# A nanobody against a family 2 glycosyl transferase

We start with a nanobody whose three binding loops, the CDRs, rest against a family 2 glycosyl transferase from Phyllobacteriaceae. Every structure and binding effect here comes from computation, with nothing measured in the laboratory.

Target: MELSVIVPSWGLTALLRSCLLQLEHALARTQLGKTCVVVVVDNGTAIPYLADDLAPPHVRIVRLDLRHSFSAACNRGARELAAARYLFLNNDVLLHPDALVEMLEIFRDHKVGICGTRLVLPDDTIQHCGVRFDAGERGPYHQDHGRRSAIVSRATTFPQAVTAAAMMIDHAAFNALNGFDETFPFGYEDVDLCLRARQLGIRIACGQRRDSLHLESTSDRRPDRHKASRKLFFERWRGRYTIDGDESG

Starting nanobody: QVQLVESGGGMVQPGGSLRLSCAASGFTIRDSFMSWVRRAPGKGPEWVSTIIPYWGKAYYADSVKGRFTISRDNAKNTLYLQMNSLKPEDTALYYCARSLILTRKLPEADHWGQGTQVTVSS

A model of the two together, with the target as the first chain:
Amino acid sequence: MELSVIVPSWGLTALLRSCLLQLEHALARTQLGKTCVVVVVDNGTAIPYLADDLAPPHVRIVRLDLRHSFSAACNRGARELAAARYLFLNNDVLLHPDALVEMLEIFRDHKVGICGTRLVLPDDTIQHCGVRFDAGERGPYHQDHGRRSAIVSRATTFPQAVTAAAMMIDHAAFNALNGFDETFPFGYEDVDLCLRARQLGIRIACGQRRDSLHLESTSDRRPDRHKASRKLFFERWRGRYTIDGDESG
Amino acid sequence: QVQLVESGGGMVQPGGSLRLSCAASGFTIRDSFMSWVRRAPGKGPEWVSTIIPYWGKAYYADSVKGRFTISRDNAKNTLYLQMNSLKPEDTALYYCARSLILTRKLPEADHWGQGTQVTVSS
């Protein structure tokens, strides 16, 4: 297997189908063919997903008995099948058809172990194009969030972190990092993974050439878990990352 | 097999209205970006409107904004374009397309219908 795509998902079958259709378009352009597998991690959905309901092509479904953290679901999906690379993909990301080809080109042309891609909101503003770090209480934040995507440079960037909403990682890097840290209840696990990668000398890139759509579903009903993850993140990382952001005020 | 079949075109006077339909088969219309594109006589194709998957938010070219409404009926697997306050410059062959991306320009699409003619003249 050259690529395993891991899609953790809870409910929202129609949204997942939309995500998988765009993923099919993007995979077709990679020419990976049978060397690619899509692993849907059914994260405790009340009525289990059925593969026939998720058409298009063959997905492997891994069902968890109850809803687990994002980190736990992603790690379980990665253990389902060994591959040269993993792509972690949220069920509310609609990939541009060229997004995966761009990420694979970046791995080929640059010495990186992790690669993200630009994500935009339906109003054409950037949601994610890399993570920067400021010195204040904000710490990590999405670079250029809210700016119109068309006016922001399309050149590949090398940020300190990228979101796991769409993150490709080498097998060797993922194993050396021992995957996502499952002690994060919700959020910051992707920034934590990337900072651990930097400590090992693993470089991180973000493809900027195309806009993939991030719908941002209403699954953000975990504010207490987010607070706990933020507390854990700053206990571990405050003062231990490079300040490359711009602090307002 | 993915198929798109447009209907509802015809002749109408300026200020009139038409509703175009695009019957889809071989895929679920809610799962995809869907677009309307038109080709006026002697001109190249022009993007008209796009509806995004799932949420169904709609986007329009400036030339039709406020006059045209894209919508879909997921139960009938059909895309619509309601065209109001029609002008002679809206005369064109109108195509339904399954788009691969959200864009405010001529979309990249993997399937097109055959088109339906709209003629606005007094």
């Amino acid at each position: 297997m050259e690529l395993s795509v891991i899609v953790p998902s809870w409910g929202l079958t129609a949204l997942l189908r939309s995500c998988l259709l765009q993923l099919e378009h993007a995979l077709a352009r990679t020419q990976l063919g049978k060397t690619c597998v899509v692993v849907v991690v059914d994260n405790g959905t009340a009525i289990p997903y059925l593969a026939d309901d998720l058409a298009p092509p063959h997905v492997r479904i891994v069902r968890l008995d109850l809803r687990h953290s994002f980190s736990a679901a992603c790690n379980r999906g990665a253990r389902e099948l060994a591959a040269a690379r993993y792509l972690f993909l949220n069920n509310d990301v609609l990939l541009h058809p060229d997004a995966l080809v761009e990420m694979l080109e970046i791995f080929r042309d640059h010495k990186v172990g992790i690669c993200g891609t630009r994500l935009v909101l339906p109003d054409d503003t950037i949601q994610h194009c890399g993570v920067r770090f400021d010195a204040g209480e904000r710490g990590p934040y999405h670079q250029d969030h809210g700016r119109r995507s068309a006016i922001v440079s399309r050149a590949t960037t090398f940020p300190q972190a990228v979101t796991a909403a769409a993150m490709m990682i080498d097998h060797a890097a993922f194993n050396a990092l021992n995957g996502f840290d499952e002690t994060f209840p919700f959020g910051y696990e992707d920034v934590d993974l990337c900072l651990r990668a930097r400590q090992l000398g693993i470089r991180i890139a973000c493809g900027q050439r195309r806009d993939s759509l991030h719908l941002e579903s209403t699954s953000d009903r975990r504010p207490d878990r987010h607070k706990a993850s933020r507390k854990l993140f700053f206990e571990r990382w405050r003062g231990r990352y490079t300040i490359d952001g711009d602090e307002s005020g | 097999q993915v198929q798109l079949v447009e209907s509802g075109g015809g002749m109408v006077q300026p200020g009139g209205s038409l509703r175009l339909s695009c019957a889809a088969s071989g895929f679920t219309i809610r799962d995809s970006f869907m677009s309307w594109v038109r080709r006026a006589p002697g001109k190249g194709p022009e993007w008209v409107s796009t509806i995004i998957p799932y949420w169904g938010k709609a986007y329009y070219a400036d030339s039709v904004k406020g006059r045209f409404t894209i919508s879909r009926d997921n139960a009938k697997n059909t895309l619509y374009l309601q065209m109001n306050s029609l002008k002679p410059e809206d005369t064109a062959l109108y195509y339904c397309a399954r788009s691969l991306i959200l864009t405010r320009k001529l979309p990249e699409a993997d399937h097109w219908g055959q088109g339906t003619q709209v003629t606005v003249s007094s």

Numbering runs sequentially along each chain, without an antibody scheme. In CDR1, Asp31 forms a salt bridge with target Arg17, and Phe33 lies against target Gln22, Leu94 and Leu213. In CDR2, Pro53, Tyr54 and Trp55 cover a leucine-rich patch, while Tyr59 meets target Pro122. CDR3 sets Leu100 and Ile101 against target Pro97, and pairs Arg104 and Glu108 with target Asp124 and Arg29, respectively.

Each design is made from the best so far, which we call the incumbent, and compared with it.

## Gly56→Asn and Arg104→Pro

We begin with Gly56→Asn and Arg104→Pro, and predicted affinity is far lower. Gly56 has no steady contact and Arg104 pairs with target Asp124, but the variant cannot be placed reliably. Losing glycine's flexibility or constraining CDR3 with proline could each be responsible.

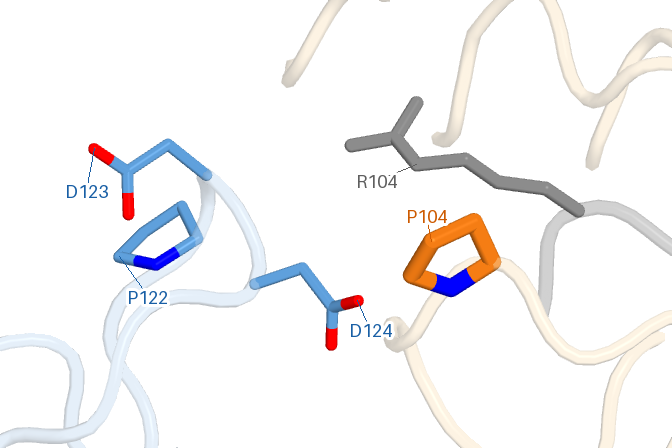
Arg104→Pro beside target Pro122, Asp123 and Asp124, with the old side chain gray, the new one orange and target residues blue. Dashes in these pictures mark polar contacts in a single prediction; the description keeps to bonds found in a majority of the models.

## Pro53→Leu

Pro53→Leu is predicted to weaken binding greatly. Proline rests on target Leu94, whereas leucine leaves no convincing binding arrangement. Both are hydrophobic, so the ring's compact shape or backbone restraint probably matters.

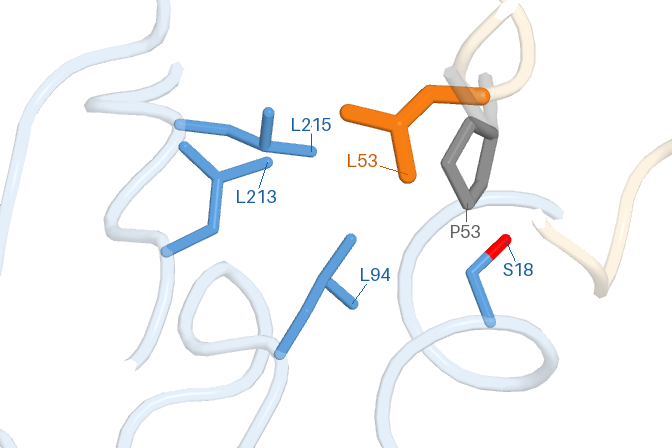
Pro53→Leu laid onto the incumbent's pose, near target Ser18, Leu94, Leu213 and Leu215.

## Ile29→Leu and Leu102→Phe

With Ile29→Leu and Leu102→Phe, predicted affinity is higher, and this design becomes the incumbent. Position 29 has no steady contact either way. In CDR3, Leu102 only grazes target Pro122 and Asp124, while phenylalanine packs against Pro122 and Leu213. The broader ring plausibly covers that nonpolar surface better, though we cannot credit either change alone.

The nanobody also shifts. Asp31 loses target Arg17, and Pro53 trades target Leu94 for a backbone hydrogen bond to Ser18. Tyr54 now reaches target Arg17, and Trp55 reaches target Ala14.

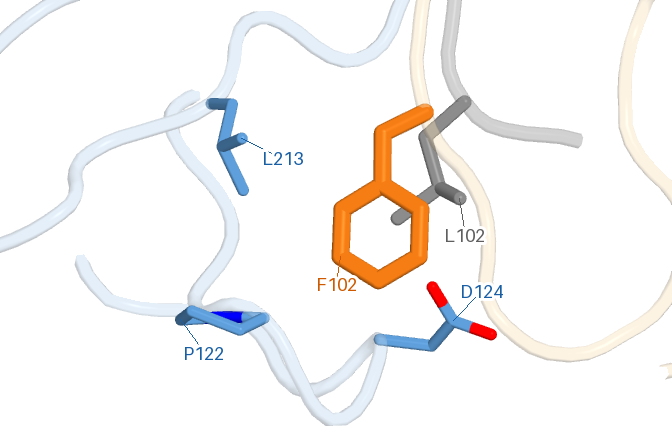
Leu102→Phe with target Pro122, Asp124 and Leu213.

## Trp55→Pro

Next comes Trp55→Pro, with much lower predicted affinity. Tryptophan spans target Ala14, Leu15, Leu215 and Ser217, and its backbone hydrogen-bonds to Ser18. Proline has neither that broad surface nor a backbone NH, which may be why no dependable pose emerges.

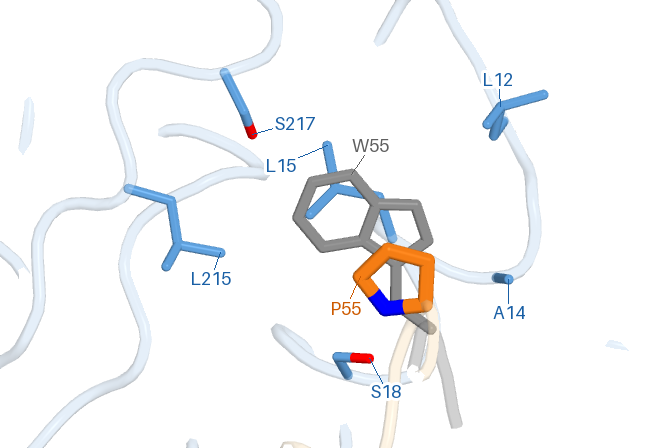
Trp55→Pro laid onto the incumbent's pose, facing target Ala14, Leu15, Ser18, Leu215 and Ser217.

## Arg104→Ser

Arg104→Ser leaves predicted affinity essentially unchanged. In the incumbent, arginine lies against target Pro122 and Asp123. Serine touches Asp123 and hydrogen-bonds to its backbone and to Asp124, apparently compensating for the lost bulk. The incumbent keeps arginine.

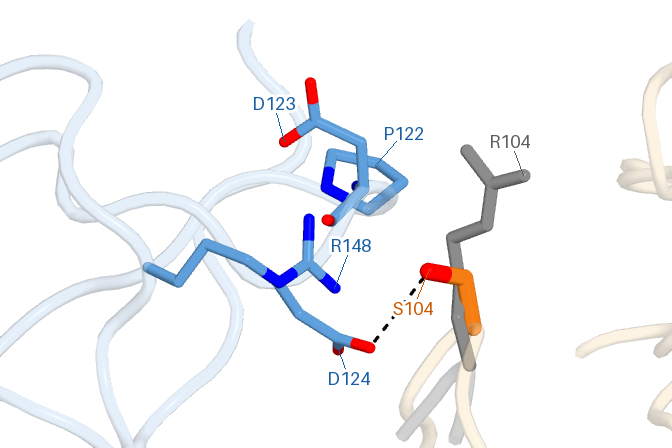
Arg104→Ser with target Pro122, Asp123, Asp124 and Arg148.

## Leu100→Ser and Arg104→Tyr

Together, Leu100→Ser and Arg104→Tyr are predicted to weaken binding sharply. Leu100 sits on target Pro97 and makes a backbone hydrogen bond to Gln22; the variant's placement is uncertain. Serine may sacrifice nonpolar packing, or tyrosine may fit poorly beside target Pro122 and Asp123.

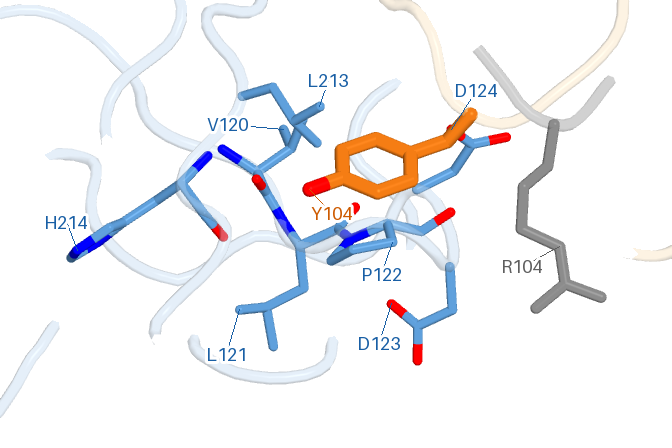
Arg104→Tyr laid onto the incumbent's pose, near target Pro122, Asp123, Asp124 and Leu213.

## Asp31→Trp

Predicted affinity is far lower with Asp31→Trp. Aspartate just brushes target Leu21, and tryptophan yields no trustworthy pose. A light contact may not mean there is room for a large ring.

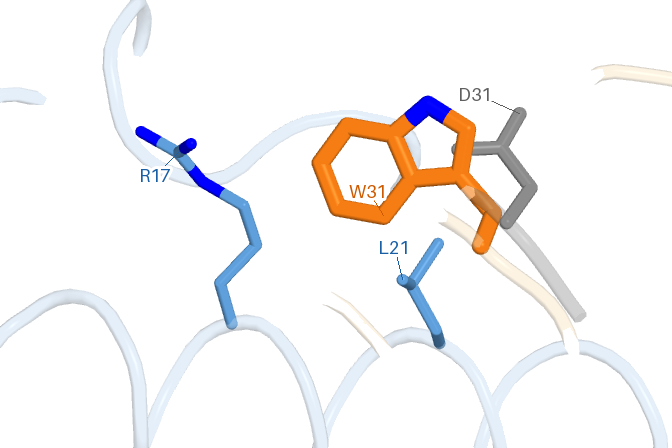
Asp31→Trp beside target Arg17 and Leu21.

## Arg104→Asn

Arg104→Asn makes predicted affinity much lower. Arginine's packing against target Pro122 and Asp123 gives way to an unresolved interface. Serine also lacks arginine's charge and length yet is tolerated, so the contacts do not explain this result.

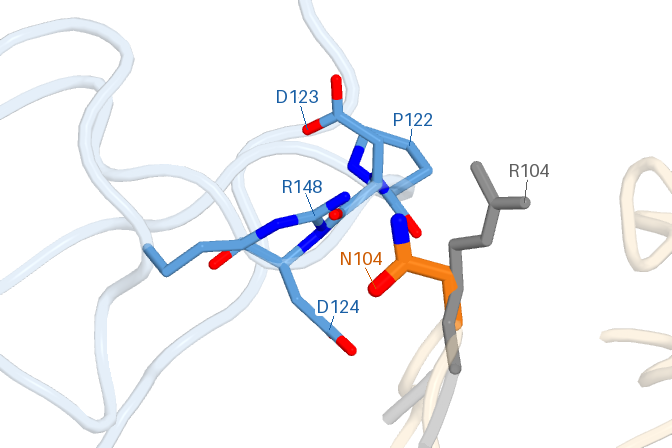
Arg104→Asn laid onto the incumbent's pose, with target Pro122, Asp123, Asp124 and Arg148.

## Tyr54→Asp

Now take Tyr54→Asp, which is predicted to weaken binding greatly. Tyrosine lies against Arg17 and Leu21 on the target helix. Aspartate keeps Arg17 and even forms a salt bridge with it, but loses Leu21. The charge pair seems a poor exchange for the ring's coverage.

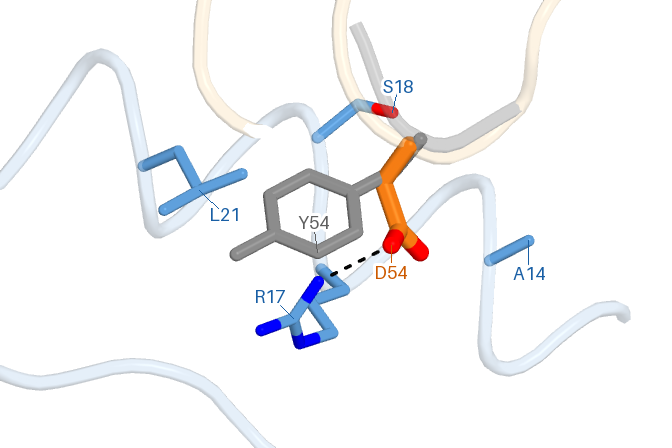
Tyr54→Asp with target Ala14, Arg17, Ser18 and Leu21.

## Phe33→Gln

For Phe33→Gln, predicted affinity is far lower. Phenylalanine nestles among target Gln22, Leu94 and Leu213, while the glutamine variant finds no convincing seat. A flexible polar amide probably suits those leucines poorly.

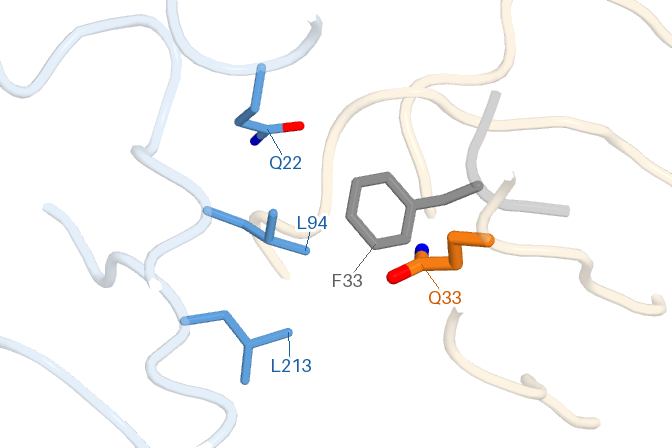
Phe33→Gln among target Gln22, Leu94 and Leu213.

## Asp31→Phe

Asp31→Phe is predicted to weaken binding severely. In place of aspartate's glancing contact with target Leu21, we have no reliable complex. Taken with tryptophan, this suggests that aromatic bulk, or losing the negative charge, is costly here.

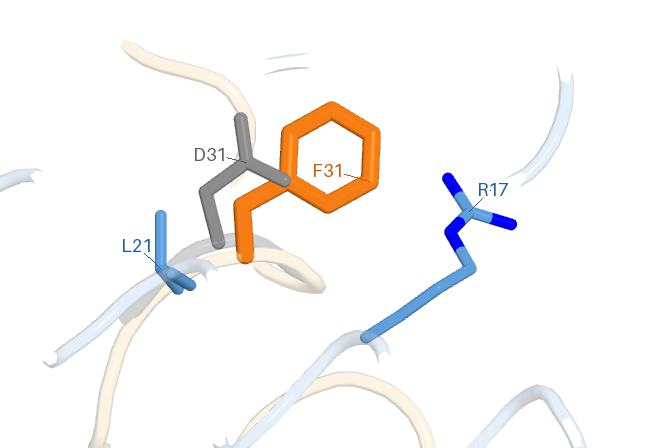
Asp31→Phe laid onto the incumbent's pose, beside target Arg17 and Leu21.

## Ile52→Tyr

With Ile52→Tyr in CDR2, predicted affinity is much lower. Isoleucine lightly touches target Leu94 and Leu215, and tyrosine leaves the pose in doubt. Its longer, polar-tipped side chain may crowd this hydrophobic patch.

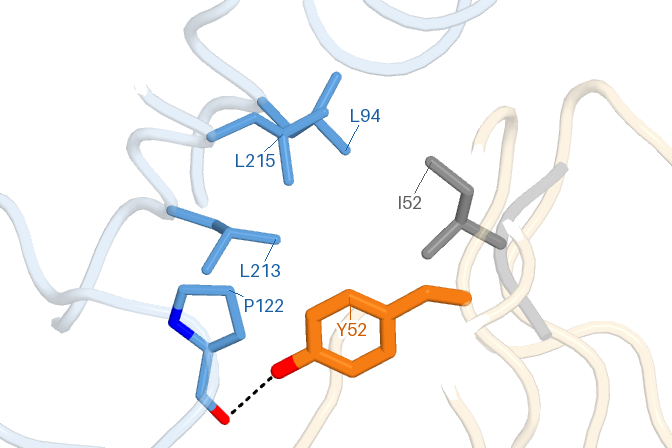
Ile52→Tyr with target Leu94, Pro122, Leu213 and Leu215.

## Pro53→Ala

Pro53→Ala gives far lower predicted affinity. Proline now rests on target Leu21, its backbone hydrogen-bonded to Ser18, and the alanine variant cannot be positioned with confidence. Since both smaller and larger replacements fare badly, proline likely helps shape CDR2.

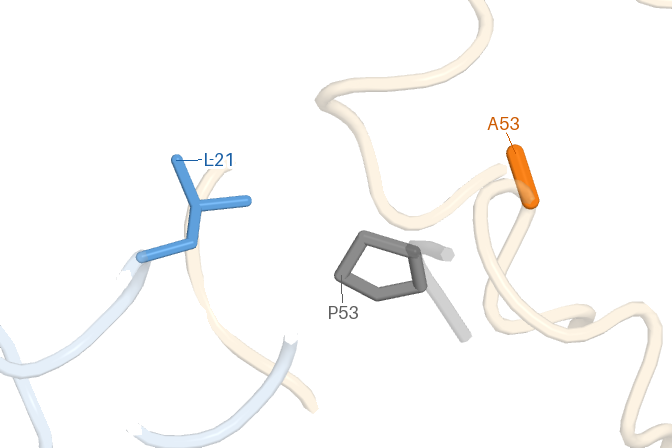
Pro53→Ala laid onto the incumbent's pose, next to target Leu21.

## Phe33→Tyr and Tyr54→Thr

Combining Phe33→Tyr with Tyr54→Thr is predicted to weaken binding greatly. Position 33 keeps target Gln22 and Leu94 but loses Leu213; position 54 keeps target Arg17 but loses Leu21. Ile101 gains contact with target Pro97. Reduced leucine coverage may outweigh that gain, though we cannot separate the two changes.

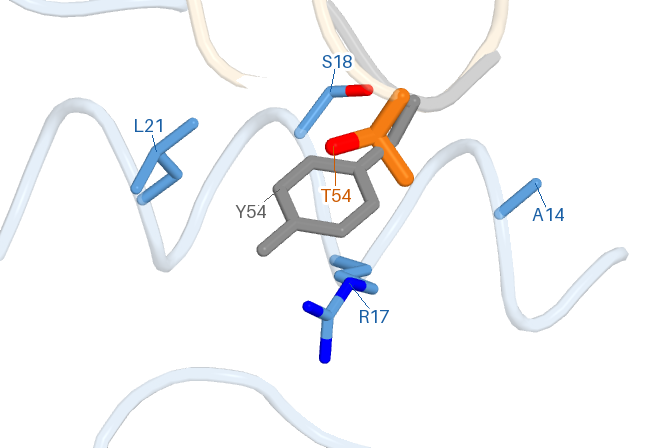
Tyr54→Thr with target Ala14, Arg17, Ser18 and Leu21.

## Ala109→Tyr

Ala109→Tyr in CDR3 is predicted to strengthen binding, and we carry it forward. Neither residue makes steady contact with the target. Elsewhere, Ile52 settles against target Leu215, and binder Lys105 exchanges one nearby like charge, target Arg148, for another, Arg154. The effect may be indirect, through loop shape, but the contacts do not establish that.

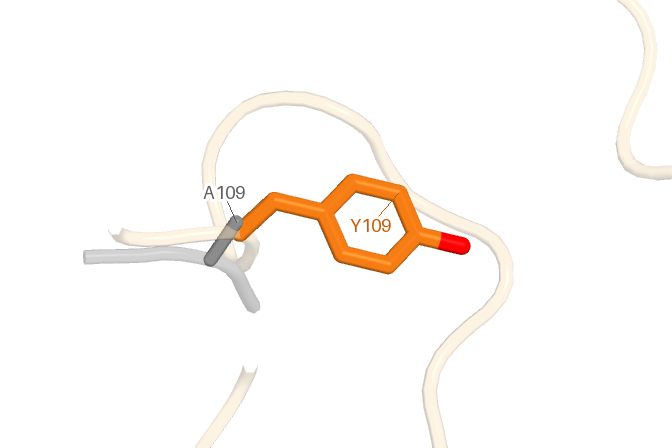
Ala109→Tyr, with no target residue close enough to draw.

## Asp31→Glu

Predicted affinity is higher with Asp31→Glu, which joins the incumbent. Both residues merely skim target Leu21, and binder Arg104 stops packing against target Asp123. Glutamate preserves the negative charge with more reach, but no new contact accounts for the gain.

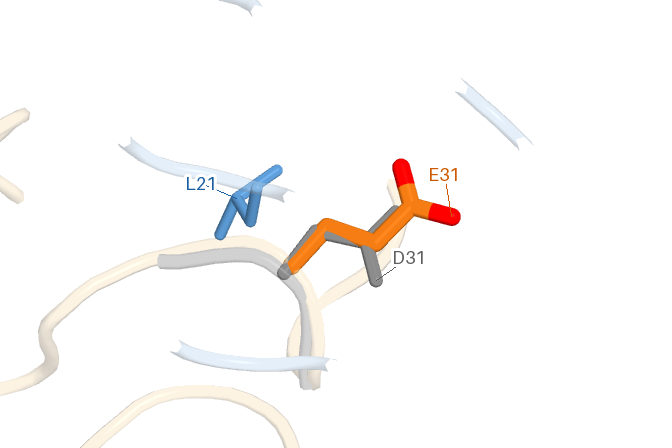
Asp31→Glu beside target Leu21.

## Phe33→Met and Leu100→Asn

When Phe33→Met accompanies Leu100→Asn, predicted affinity is far lower. Before, Phe33 lies against target Gln22 and Leu94, and the Leu100 backbone hydrogen-bonds to that same glutamine. Afterward, the nanobody shifts and neither position holds a steady contact. Losing either the ring or the nonpolar leucine could unseat it.

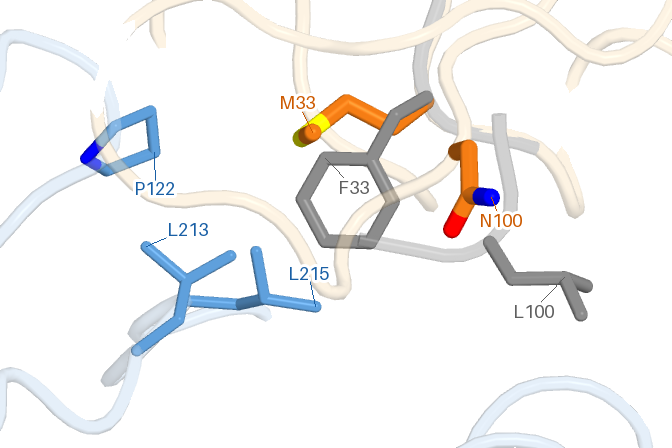
Leu100→Asn and Phe33→Met, with the old binder laid onto the new pose near target Pro122, Leu213 and Leu215.

## Ile29→Leu, Asp31→Glu, Leu102→Phe and Ala109→Tyr together

The best design overall carries these four changes. Its predicted affinity is far higher than the starting design's, and its interface is modelled with confidence.

Final nanobody: QVQLVESGGGMVQPGGSLRLSCAASGFTLRESFMSWVRRAPGKGPEWVSTIIPYWGKAYYADSVKGRFTISRDNAKNTLYLQMNSLKPEDTALYYCARSLIFTRKLPEYDHWGQGTQVTVSS

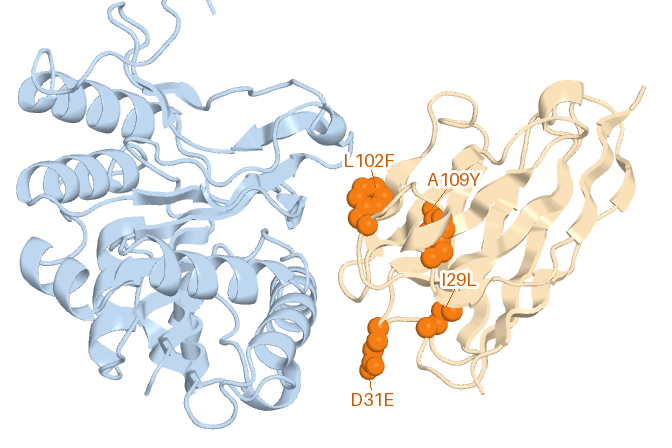
The whole final complex, with the target pale blue, the binder pale orange and side chains that differ from the start as orange spheres.

So what does this target want? The predictions favor well-fitted nonpolar coverage: Phe33 against target Gln22 and Leu94, Ile52 against Leu94, and Phe102 against target Pro122 and Leu213. Along the target helix from Ala14 to Leu21, they favor rigid Pro53 followed by aromatic Tyr54 and Trp55, with backbone hydrogen bonds to target Ser18.

Around that core, Leu100 hydrogen-bonds through its backbone to target Gln22, Ile101 covers target His96 and Pro97, and Tyr59 meets target Pro122. Arg104 pairs with target Asp124, although serine does about as well where tried. Position 31 favors an acid, especially glutamate, and position 109 favors tyrosine over alanine without steady contact.

The predictions argue against aromatic bulk at binder positions 31 and 52, replacing Pro53, proline at 55, asparagine at 104, and trading the rings at 33 or 54 for smaller polar groups, even when a salt bridge comes in return.